Side-chain swaps in a minibinder against a fish C-type lectin domain

The target, a C-type lectin domain-containing protein from Myripristis murdjan: MTDRCQLRLFFLCYNEPLVLVRENKTWEEALASCRALAADHDAEPDAFRNHRYDLASLLSDSDYAYARTQIQSATTDEVWMGLRFLAGGWLWVNGDGVQHDGLPPHPEARRRCGALAKSGDDSWTIRDCSERRNFLCLQRT

The starting binder, a 75-residue miniprotein: QREVEERIERLMERIRKLIEAGDTESDEFRQAKRELIEALKQVDAETVRRLLVRFIDKLPVPFLEDLVKLRRAGQ

The two are predicted to dock like this:
């Protein structure tokens, strides 16, 4: 009998709060991939809030520090996270407000997606959403 | 404002189904898009962003950005 999440068989598959996905995807493809992780197959396809994971929303310095320890095996220097400029403003994909200082209020088209850095003094950067990177998913609470 | 948000959600879902069906050149698609833009004009920019983040994995991002551009052009 295999160890599934708390369907009692495979806990590691579905109970990890952070999941690094070592596939190179655009920001939008990464978002869709996170939202498909551990999806209940009985969920309605058009349900707006049925996903268990989303691209990671990171708020505090300790969130960033912990997440950086979890992405060291990434094959890209930076991984996608859930920070995006859209519709005239910066947003987290979980709906939380963005509190980051230093975000440009009118970013150029090629600098509209947030990425988490494996190393260096700056823990996050803004990159072109069409670049293909590994990505970090966070379990919704 | 709640009623307008619910209409936006229904229009977004209607458009998603039309795109899945490949029906993006029809009068039905054009009409749904126009109605969606008009409804988006009835809510503030922060509400637009909250609604869009719920659909960002279900609708093409270029489509979502075009909606915002067209909403502003009608201001």
């Amino acid at each position: 009998m295999t160890d599934r999440c708390q369907l009692r068989l495979f806990f590691l598959c579905y109970n990890e709060p952070l999941v690094l996905v070592r596939e190179n995807k655009t920001w939008e493809e990464a978002l869709a991939s996170c939202r498909a992780l551990a999806a209940d197959h009985d969920a309605e396809p058009d349900a707006f809030r049925n996903h268990r994971y989303d691209l990671a929303s990171l708020l505090s310095d300790s969130d960033y520090a912990y997440a950086r320890t979890q992405i060291q095996s990434a094959t890209t220097d930076e991984v996608w996270m859930g920070l995006r400029f859209l519709a005239g403003g910066w947003l987290w994909v979980n709906g939380d407000g963005v509190q980051h200082d230093g975000l440009p209020p009118h970013p150029e088209a090629r600098r509209r997606c947030g990425a988490l850095a494996k190393s260096g003094d700056d823990s996050w950067t803004i990159r072109d959403c069409s670049e293909r990177r590994n990505f970090l998913c966070l379990q919704r609470t | 404002q709640r009623e307008v948000e619910e209409r936006i959600e229904r229009l977004m879902e209607r458009i998603r189904k039309l795109i899945e069906a490949g029906d993006t050149e029809s009068d039905e698609f054009r009409q749904a898009k126009r109605e969606l833009i008009e409804a988006l004009k009835q809510v503030d920019a922060e509400t637009v962003r909250r609604l869009l983040v719920r659909f960002i994995d279900k609708l093409p991002v270029p489509f979502l950005e075009d909606l915002v551009k067209l909403r502003r052009a009608g201001q």

The target site includes a helical face (Trp27, Glu28, Leu31, Ala32, Arg35), strand residues (Arg84, Leu86, Gly89, Leu91) and loop residues such as Ala47, Phe48, Arg49 and Ala87. All structures and outcomes here are model predictions, untested by experiment. Each step alters the parent sequence, meaning the best design so far. Residues below are the binder's unless marked as the target's.

Problem 1. Arg49 in helix 3 lies against target Ala87, Gly89 and Leu91, and Glu65 in helix 4 meets target Leu86. Is the predicted effect of R49L/E65M on affinity positive, negative, or null?

Solution. Negative. The model cannot place this binder reliably, so contacts offer no explanation. Matching greasy target residues with greasier side chains is evidently not enough here.

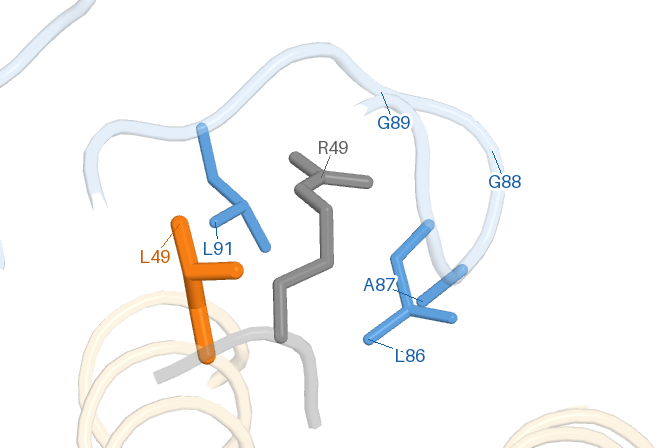
R49L near target Ala87, Gly89 and Leu91, with the old side chain gray, the new one orange and the target blue. Dashes in these pictures mark polar contacts in a single prediction; the text goes by what most predictions agree on, which may be fewer bonds.

Problem 2. In the loop after helix 3, Ile56 touches target Trp27, Leu31 and Leu86, while Asp57 forms a salt bridge with target Arg35. Ala45 in helix 3 has no lasting contact. Is A45N/I56A/D57E predicted to be better, worse, or a tie?

Solution. Much worse, again without a trustworthy placement. Shrinking a hydrophobic contact while lengthening the neighboring acid may unsettle the loop, but the swaps cannot be separated.

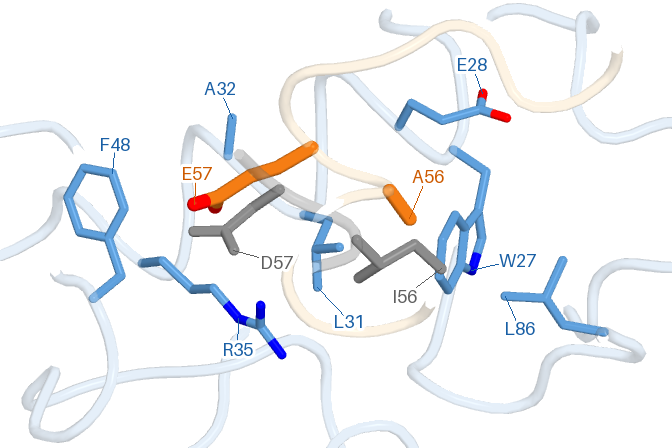
D57E and I56A near target Trp27, Leu31, Arg35 and Leu86.

Problem 3. Glu9 in helix 1 has no regular partner, and Arg49 still meets target Ala87, Gly89 and Leu91. What is the predicted binding outcome of E9S/R49Q?

Solution. No meaningful shift. Gln49 keeps target Gly89 and Leu91, though not Ala87. A long polar side chain seems adequate here without a positive charge.

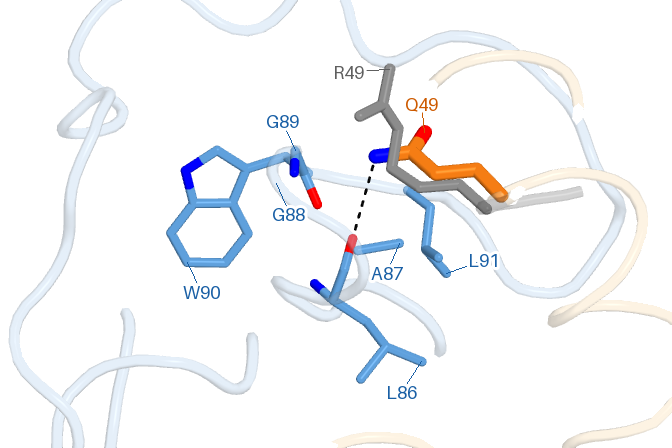
R49Q near target Ala87, Gly89 and Leu91.

Problem 4. Phe55 in helix 3 rests against target Phe48, and Arg72 in helix 4 grazes target Gly88. How does F55W/R72E stack up against the parent sequence on predicted binding?

Solution. Roughly level. Trp55 keeps the aromatic contact, while Glu72 makes none and Leu52 loses target Leu86. The larger ring appears tolerated.

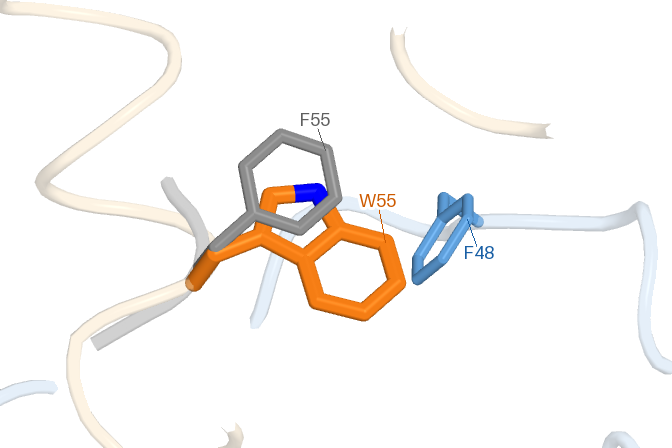
F55W near target Phe48.

Problem 5. Val53 in helix 3 touches target Leu91 and Val93, and its backbone hydrogen-bonds to target Arg35. Ala45 is off the interface. Is the modelled effect of A45L/V53A on affinity positive, negative, or null?

Solution. Positive, and this becomes the parent sequence. Ala53 keeps those contacts, and Leu45 adds none. Glu13 now reaches target Phe48, whose backbone gains a hydrogen bond from Arg54. Alanine suits helices better than branched valine and may seat this one more comfortably, though Leu45 could contribute.

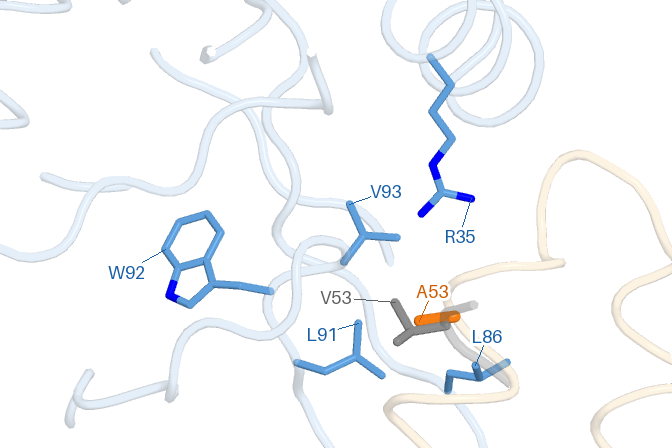
V53A near target Arg35, Leu91 and Val93.

Problem 6. Ile56 contacts target Trp27, Leu31 and Leu86, while Arg72 now has no consistent partner. Tag the predicted binding of I56L/R72N as better, worse, or tie.

Solution. Better, so both swaps carry forward. Leu56 keeps target Trp27 and Leu86 but gives up Leu31, and Arg54 settles against target Phe48. Asn72 stays off the target. Leucine's shape may suit this hydrophobic patch, although its share of the gain is unknown.

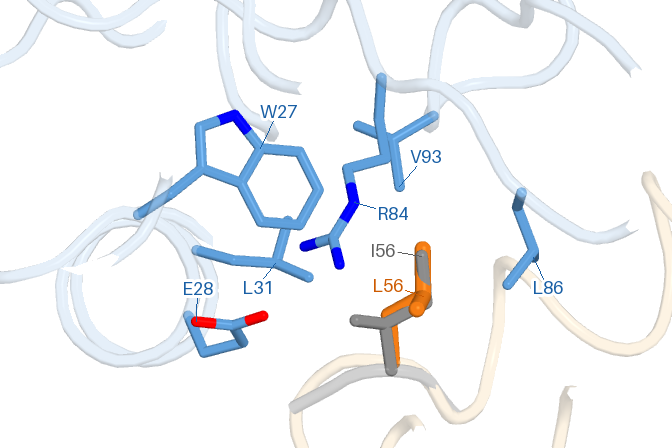
I56L near target Trp27, Leu31 and Leu86.

Problem 7. Arg54 in helix 3 and Glu65 hydrogen-bond to the backbones of target Phe48 and Ala87, respectively. Leu56 lies against target Trp27 and Leu86. What binding outcome is expected for R54M/L56Y/E65R?

Solution. A large reduction. Tyr56 adds hydrogen bonds to target Glu28 and Arg84, but both bonds just described disappear and Arg65 loses contact. The bulky ring may displace helix 4, or Glu65 may be hard to replace. New contacts do not guarantee a gain.

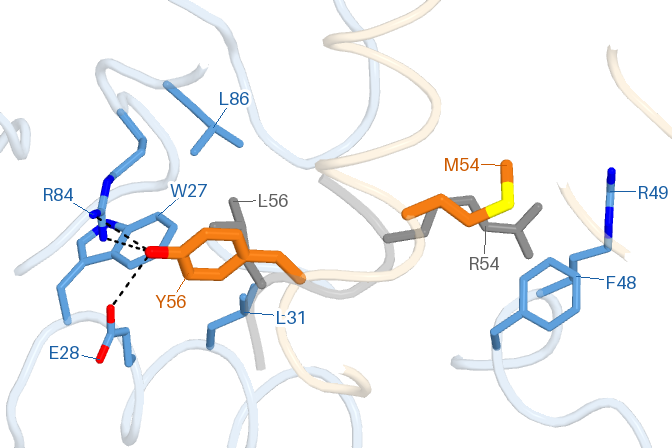
L56Y and R54M near target Trp27, Glu28, Phe48 and Arg84.

Problem 8. Glu13 in helix 1 touches target Phe48, Leu52 in helix 3 brushes target Leu86, and Val61 in helix 4 meets target Glu28 and Arg84. Where does E13S/L52T/V61A stand against the parent sequence on computed binding?

Solution. Behind it. Ser13 and Thr52 keep similar contacts, while Ala61 only skims its partners. Thinner packing could matter, as could threonine's poor fit in a helix.

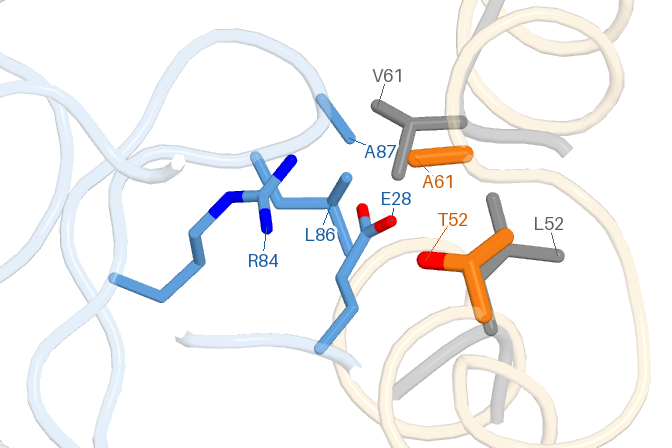
V61A and L52T near target Glu28, Arg84 and Leu86.

Problem 9. Leu56 touches target Trp27 and Leu86, while Gln31 in helix 2 and Asn72 are away from the interface. Is the predicted effect of Q31E/L56I/N72G on affinity positive, negative, or null?

Solution. Negative, even though Ile56 regains target Leu31. Together with step 6, this suggests leucine is preferable to isoleucine. However, position 72 changes both times, and glycine may weaken helix 4.

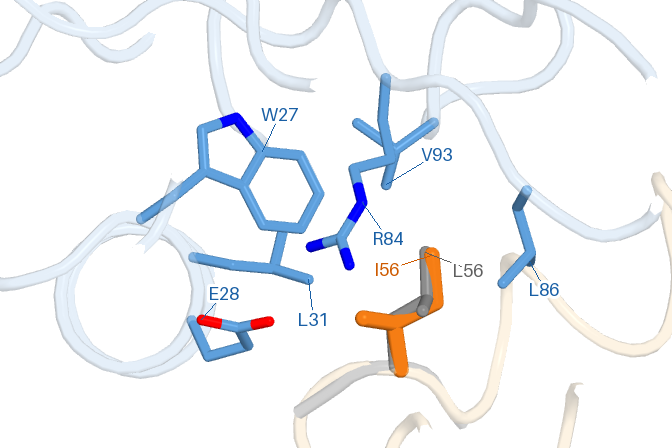
L56I near target Trp27, Leu31 and Leu86.

Problem 10. Glu13 and Arg54 both lean on target Phe48, and Leu56 covers target Trp27 and Leu86. Tag the modelled binding of E13K/R54S/L56A as better, worse, or tie.

Solution. A tie. Lys13 keeps target Phe48, Ser54 retains only its backbone bond to target Arg35, and Ala56 makes just glancing contacts. Lys58 picks up target Phe48, perhaps compensating. The contacts do not really explain this tolerance, but Ala56 alone is unlikely to account for step 2.

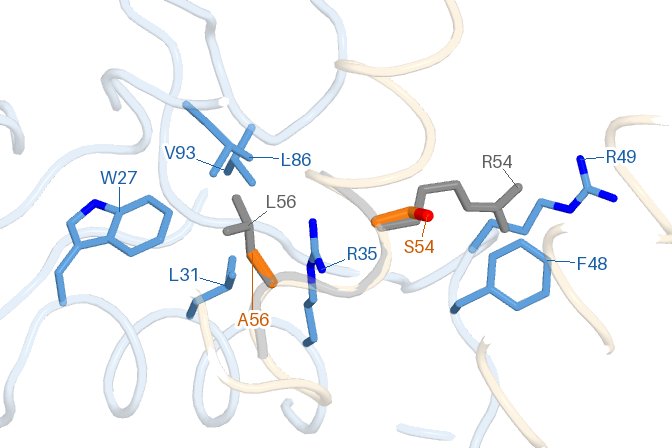
L56A and R54S near target Trp27, Arg35, Phe48 and Leu86.

Problem 11. Glu9 now touches target Phe48, Leu52 grazes target Leu86, and Ala53 sits against target Leu91 with its backbone bonded to target Arg35. What is the computed binding outcome of E9D/L52R/A53E?

Solution. A large reduction, with no dependable model of the complex. Putting long charged side chains beside the target's leucines is a plausible cause.

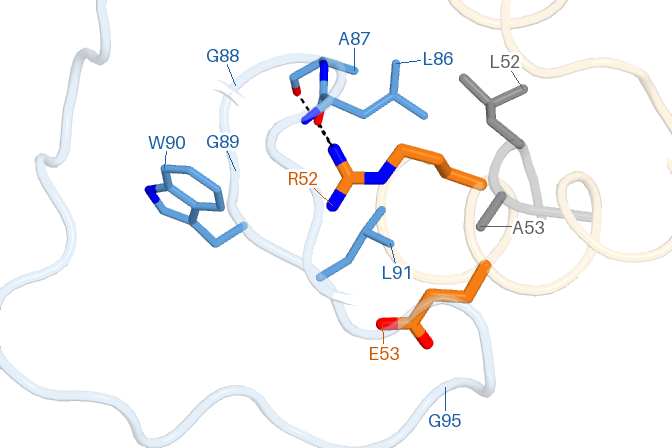
A53E and L52R near target Leu86 and Leu91.

Problem 12. Loop residue Lys58 touches target Ala47 and lies near the similarly charged target Arg35. In helix 1, Glu9 meets target Phe48 and Met12 has no lasting contact. How does E9G/M12L/K58V compare with the parent sequence on predicted binding?

Solution. Ahead of it, and it becomes the new parent sequence. Val58 rests against target Arg49, which also bonds to the backbone of Arg54. Gly9 only brushes target Ala47, Leu12 makes no contact, and Glu6 reaches target Phe48. Relief of charge repulsion may help, as may the changes in helix 1.

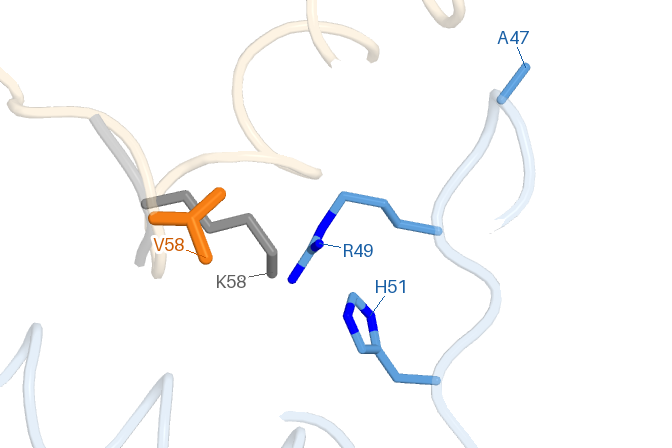
K58V near target Ala47, Arg49 and His51.

Problem 13. Glu6 in helix 1 touches target Phe48, and Ala53 contacts target Leu91 and Arg35. Is the expected effect of E6K/A53G on affinity positive, negative, or null?

Solution. Null. Lys6 loses its contact and Gly53 loses target Leu91, but the backbone bond to target Arg35 survives. Position 53 seems to need little side chain.

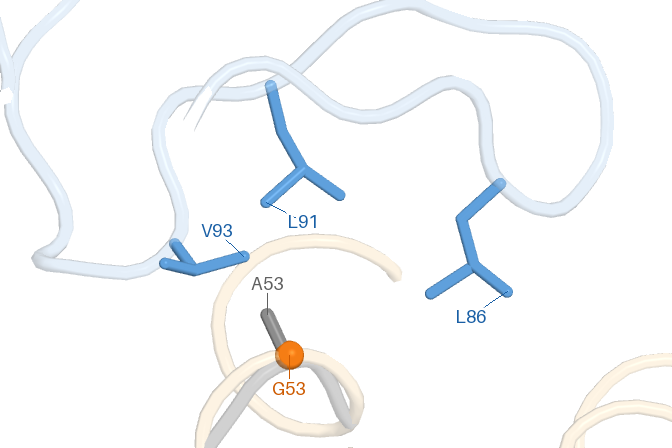
A53G near target Leu86, Leu91 and Val93.

Problem 14. Arg10 in helix 1 skims target Ala47, and Leu56 rests on target Trp27 and Leu86. Is R10K/L56G predicted to be better, worse, or a tie?

Solution. Worse. Lys10 behaves like the arginine, while Gly56 leaves the patch and only brushes target Leu31 and Arg35. Since alanine is tolerated in step 10, added loop flexibility may matter alongside the lost packing.

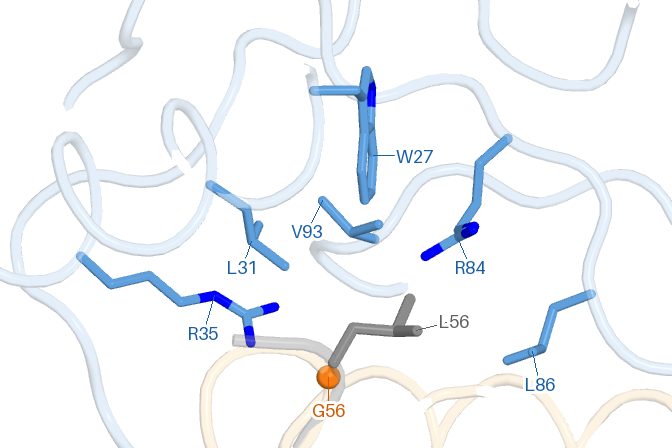
L56G near target Trp27, Leu31, Arg35 and Leu86.

Problem 15. Phe55 and Val58 now both lie against target Arg49. What is the modelled binding outcome of F55T/V58W?

Solution. A reduction. Thr55 moves to target Phe48, and Trp58 hydrogen-bonds to the backbone of target Ala47. Both leave target Arg49, as does the backbone of Arg54, and the new contacts apparently fail to compensate.

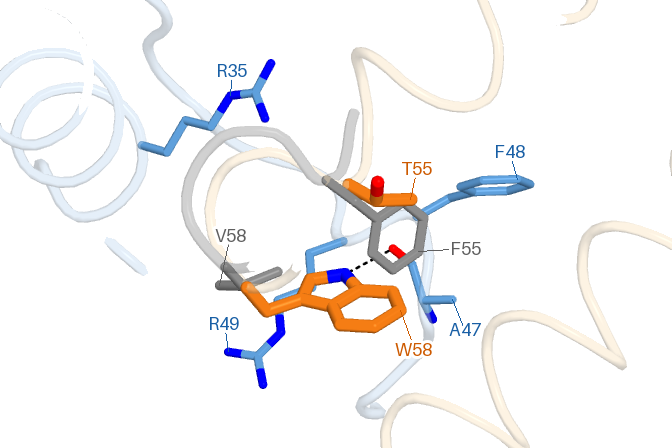
F55T and V58W near target Ala47, Phe48 and Arg49.

Problem 16. Val58 touches target Arg49, while Glu46 in helix 3 and Pro62 in helix 4 have no regular partners. How does E46D/V58K/P62A stack up against the parent sequence on expected binding?

Solution. Roughly level. Lys58 again sits near target Arg35, and Arg54 exchanges its bond to target Arg49 for one to target Ala47. Unless the other swaps offset it, lysine costs little, which cautions against crediting step 12 to Val58 alone.

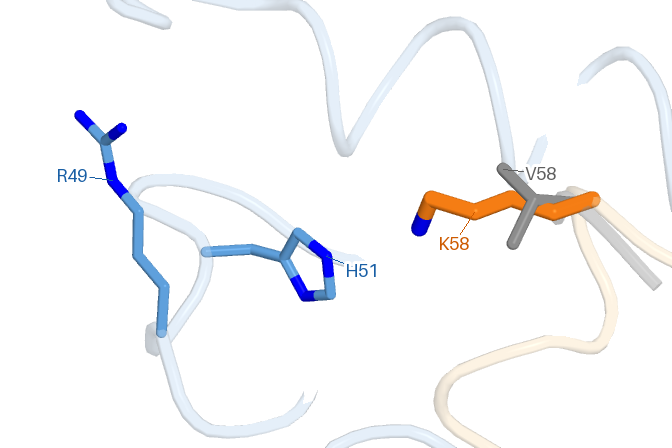
V58K near target Arg49 and His51.

Problem 17. Glu6 meets target Phe48, and Val61 now only skims target Glu28, Arg84 and Leu86. Is the predicted effect of E6D/V61A on affinity positive, negative, or null?

Solution. Null. Asp6 loses contact, and Ala61 still brushes target Glu28 and Arg84. Both positions look peripheral, shifting suspicion in step 8 toward its other swaps.

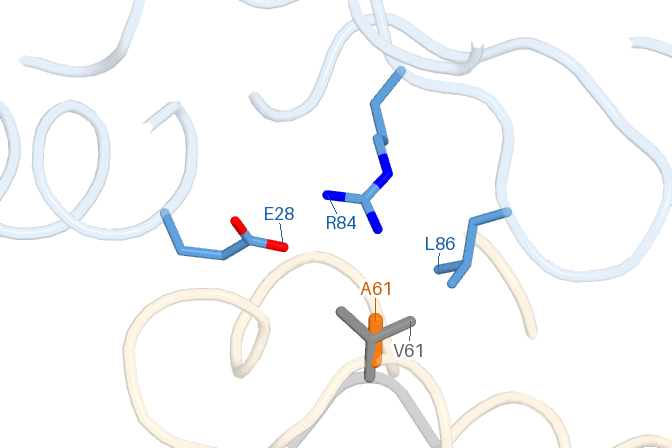
V61A near target Glu28, Arg84 and Leu86.

Problem 18. Phe55 lies against target Arg49. Asp57 touches target Leu31 and Ala32 and forms salt bridges with target Arg35 and Arg49. Tag the computed binding of F55E/D57E as better, worse, or tie.

Solution. Worse. Glu57 keeps these contacts and adds a hydrogen bond to target His51, but Glu55 and Val58 both lose target Arg49. Removing the aromatic ring is the likelier cause, echoing step 15, though the longer acid may also fit less well.

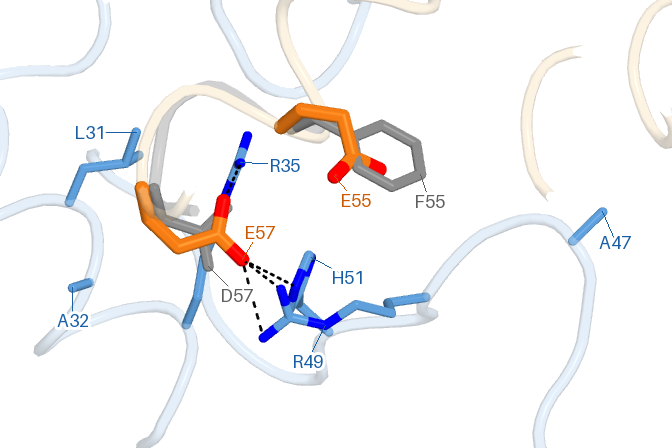
D57E and F55E near target Arg35, Arg49 and His51.

Problem 19. Ala53 contacts target Leu91 and Arg35. Glu65 lies against target Leu86 and Ala87 and hydrogen-bonds to the latter's backbone. What is the predicted binding outcome of A53E/E65V?

Solution. A large reduction. Glu53 gains a salt bridge with target Arg35 but brings its charge against target Leu91 and Val93. Val65 loses the hydrogen bond and scarcely reaches target Leu86. Either swap could be responsible, since Glu53 and replacements of Glu65 each appear in earlier setbacks.

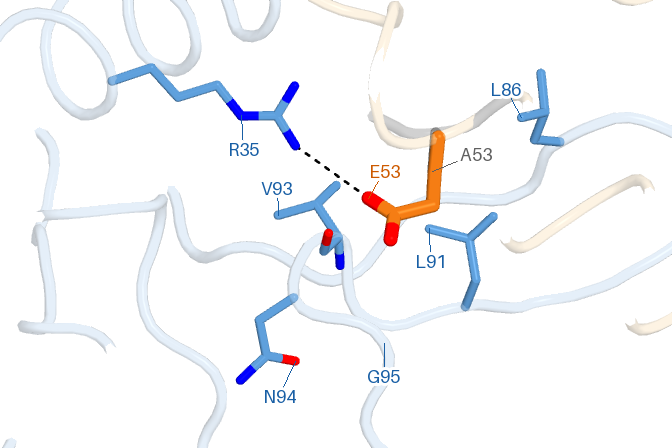
A53E near target Arg35, Leu91 and Val93.

The best design comes from step 12 and carries E9G/M12L/A45L/V53A/I56L/K58V/R72N. It is predicted to bind far better than the starting binder, with a confidently modelled interface.

Its sequence: QREVEERIGRLLERIRKLIEAGDTESDEFRQAKRELIEALKQVDLETVRRLLARFLDVLPVPFLEDLVKLRNAGQ

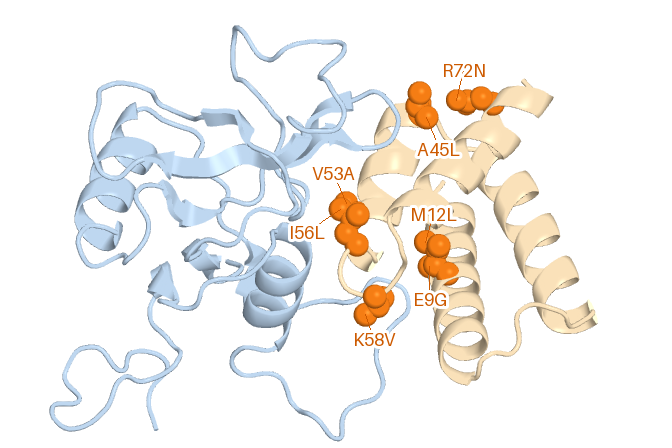
The final complex, with the target pale blue, the binder pale orange and side chains that differ from the start as orange spheres.

The predictions favor an interface carried by the end of helix 3, the following loop and Glu65. Position 53 does best small, with its backbone bonded to target Arg35. Position 55 favors an aromatic ring near target Phe48 and Arg49. Position 56 favors leucine against target Trp27 and Leu86, though alanine can be tolerated. Asp57 pairs with target Arg35 and Arg49, while Glu65 and a long polar residue at 49 engage the target's turn around Ala87. Valine suits 58, where lysine also serves.

Because swaps come in groups, the warnings are inferences. The predictions disfavor charged side chains at 52 and 53, threonine or glutamate at 55, glycine or tyrosine at 56, and any tested replacement of Glu65. Extra hydrogen bonds or salt bridges seem a poor trade when they come at the expense of this arrangement.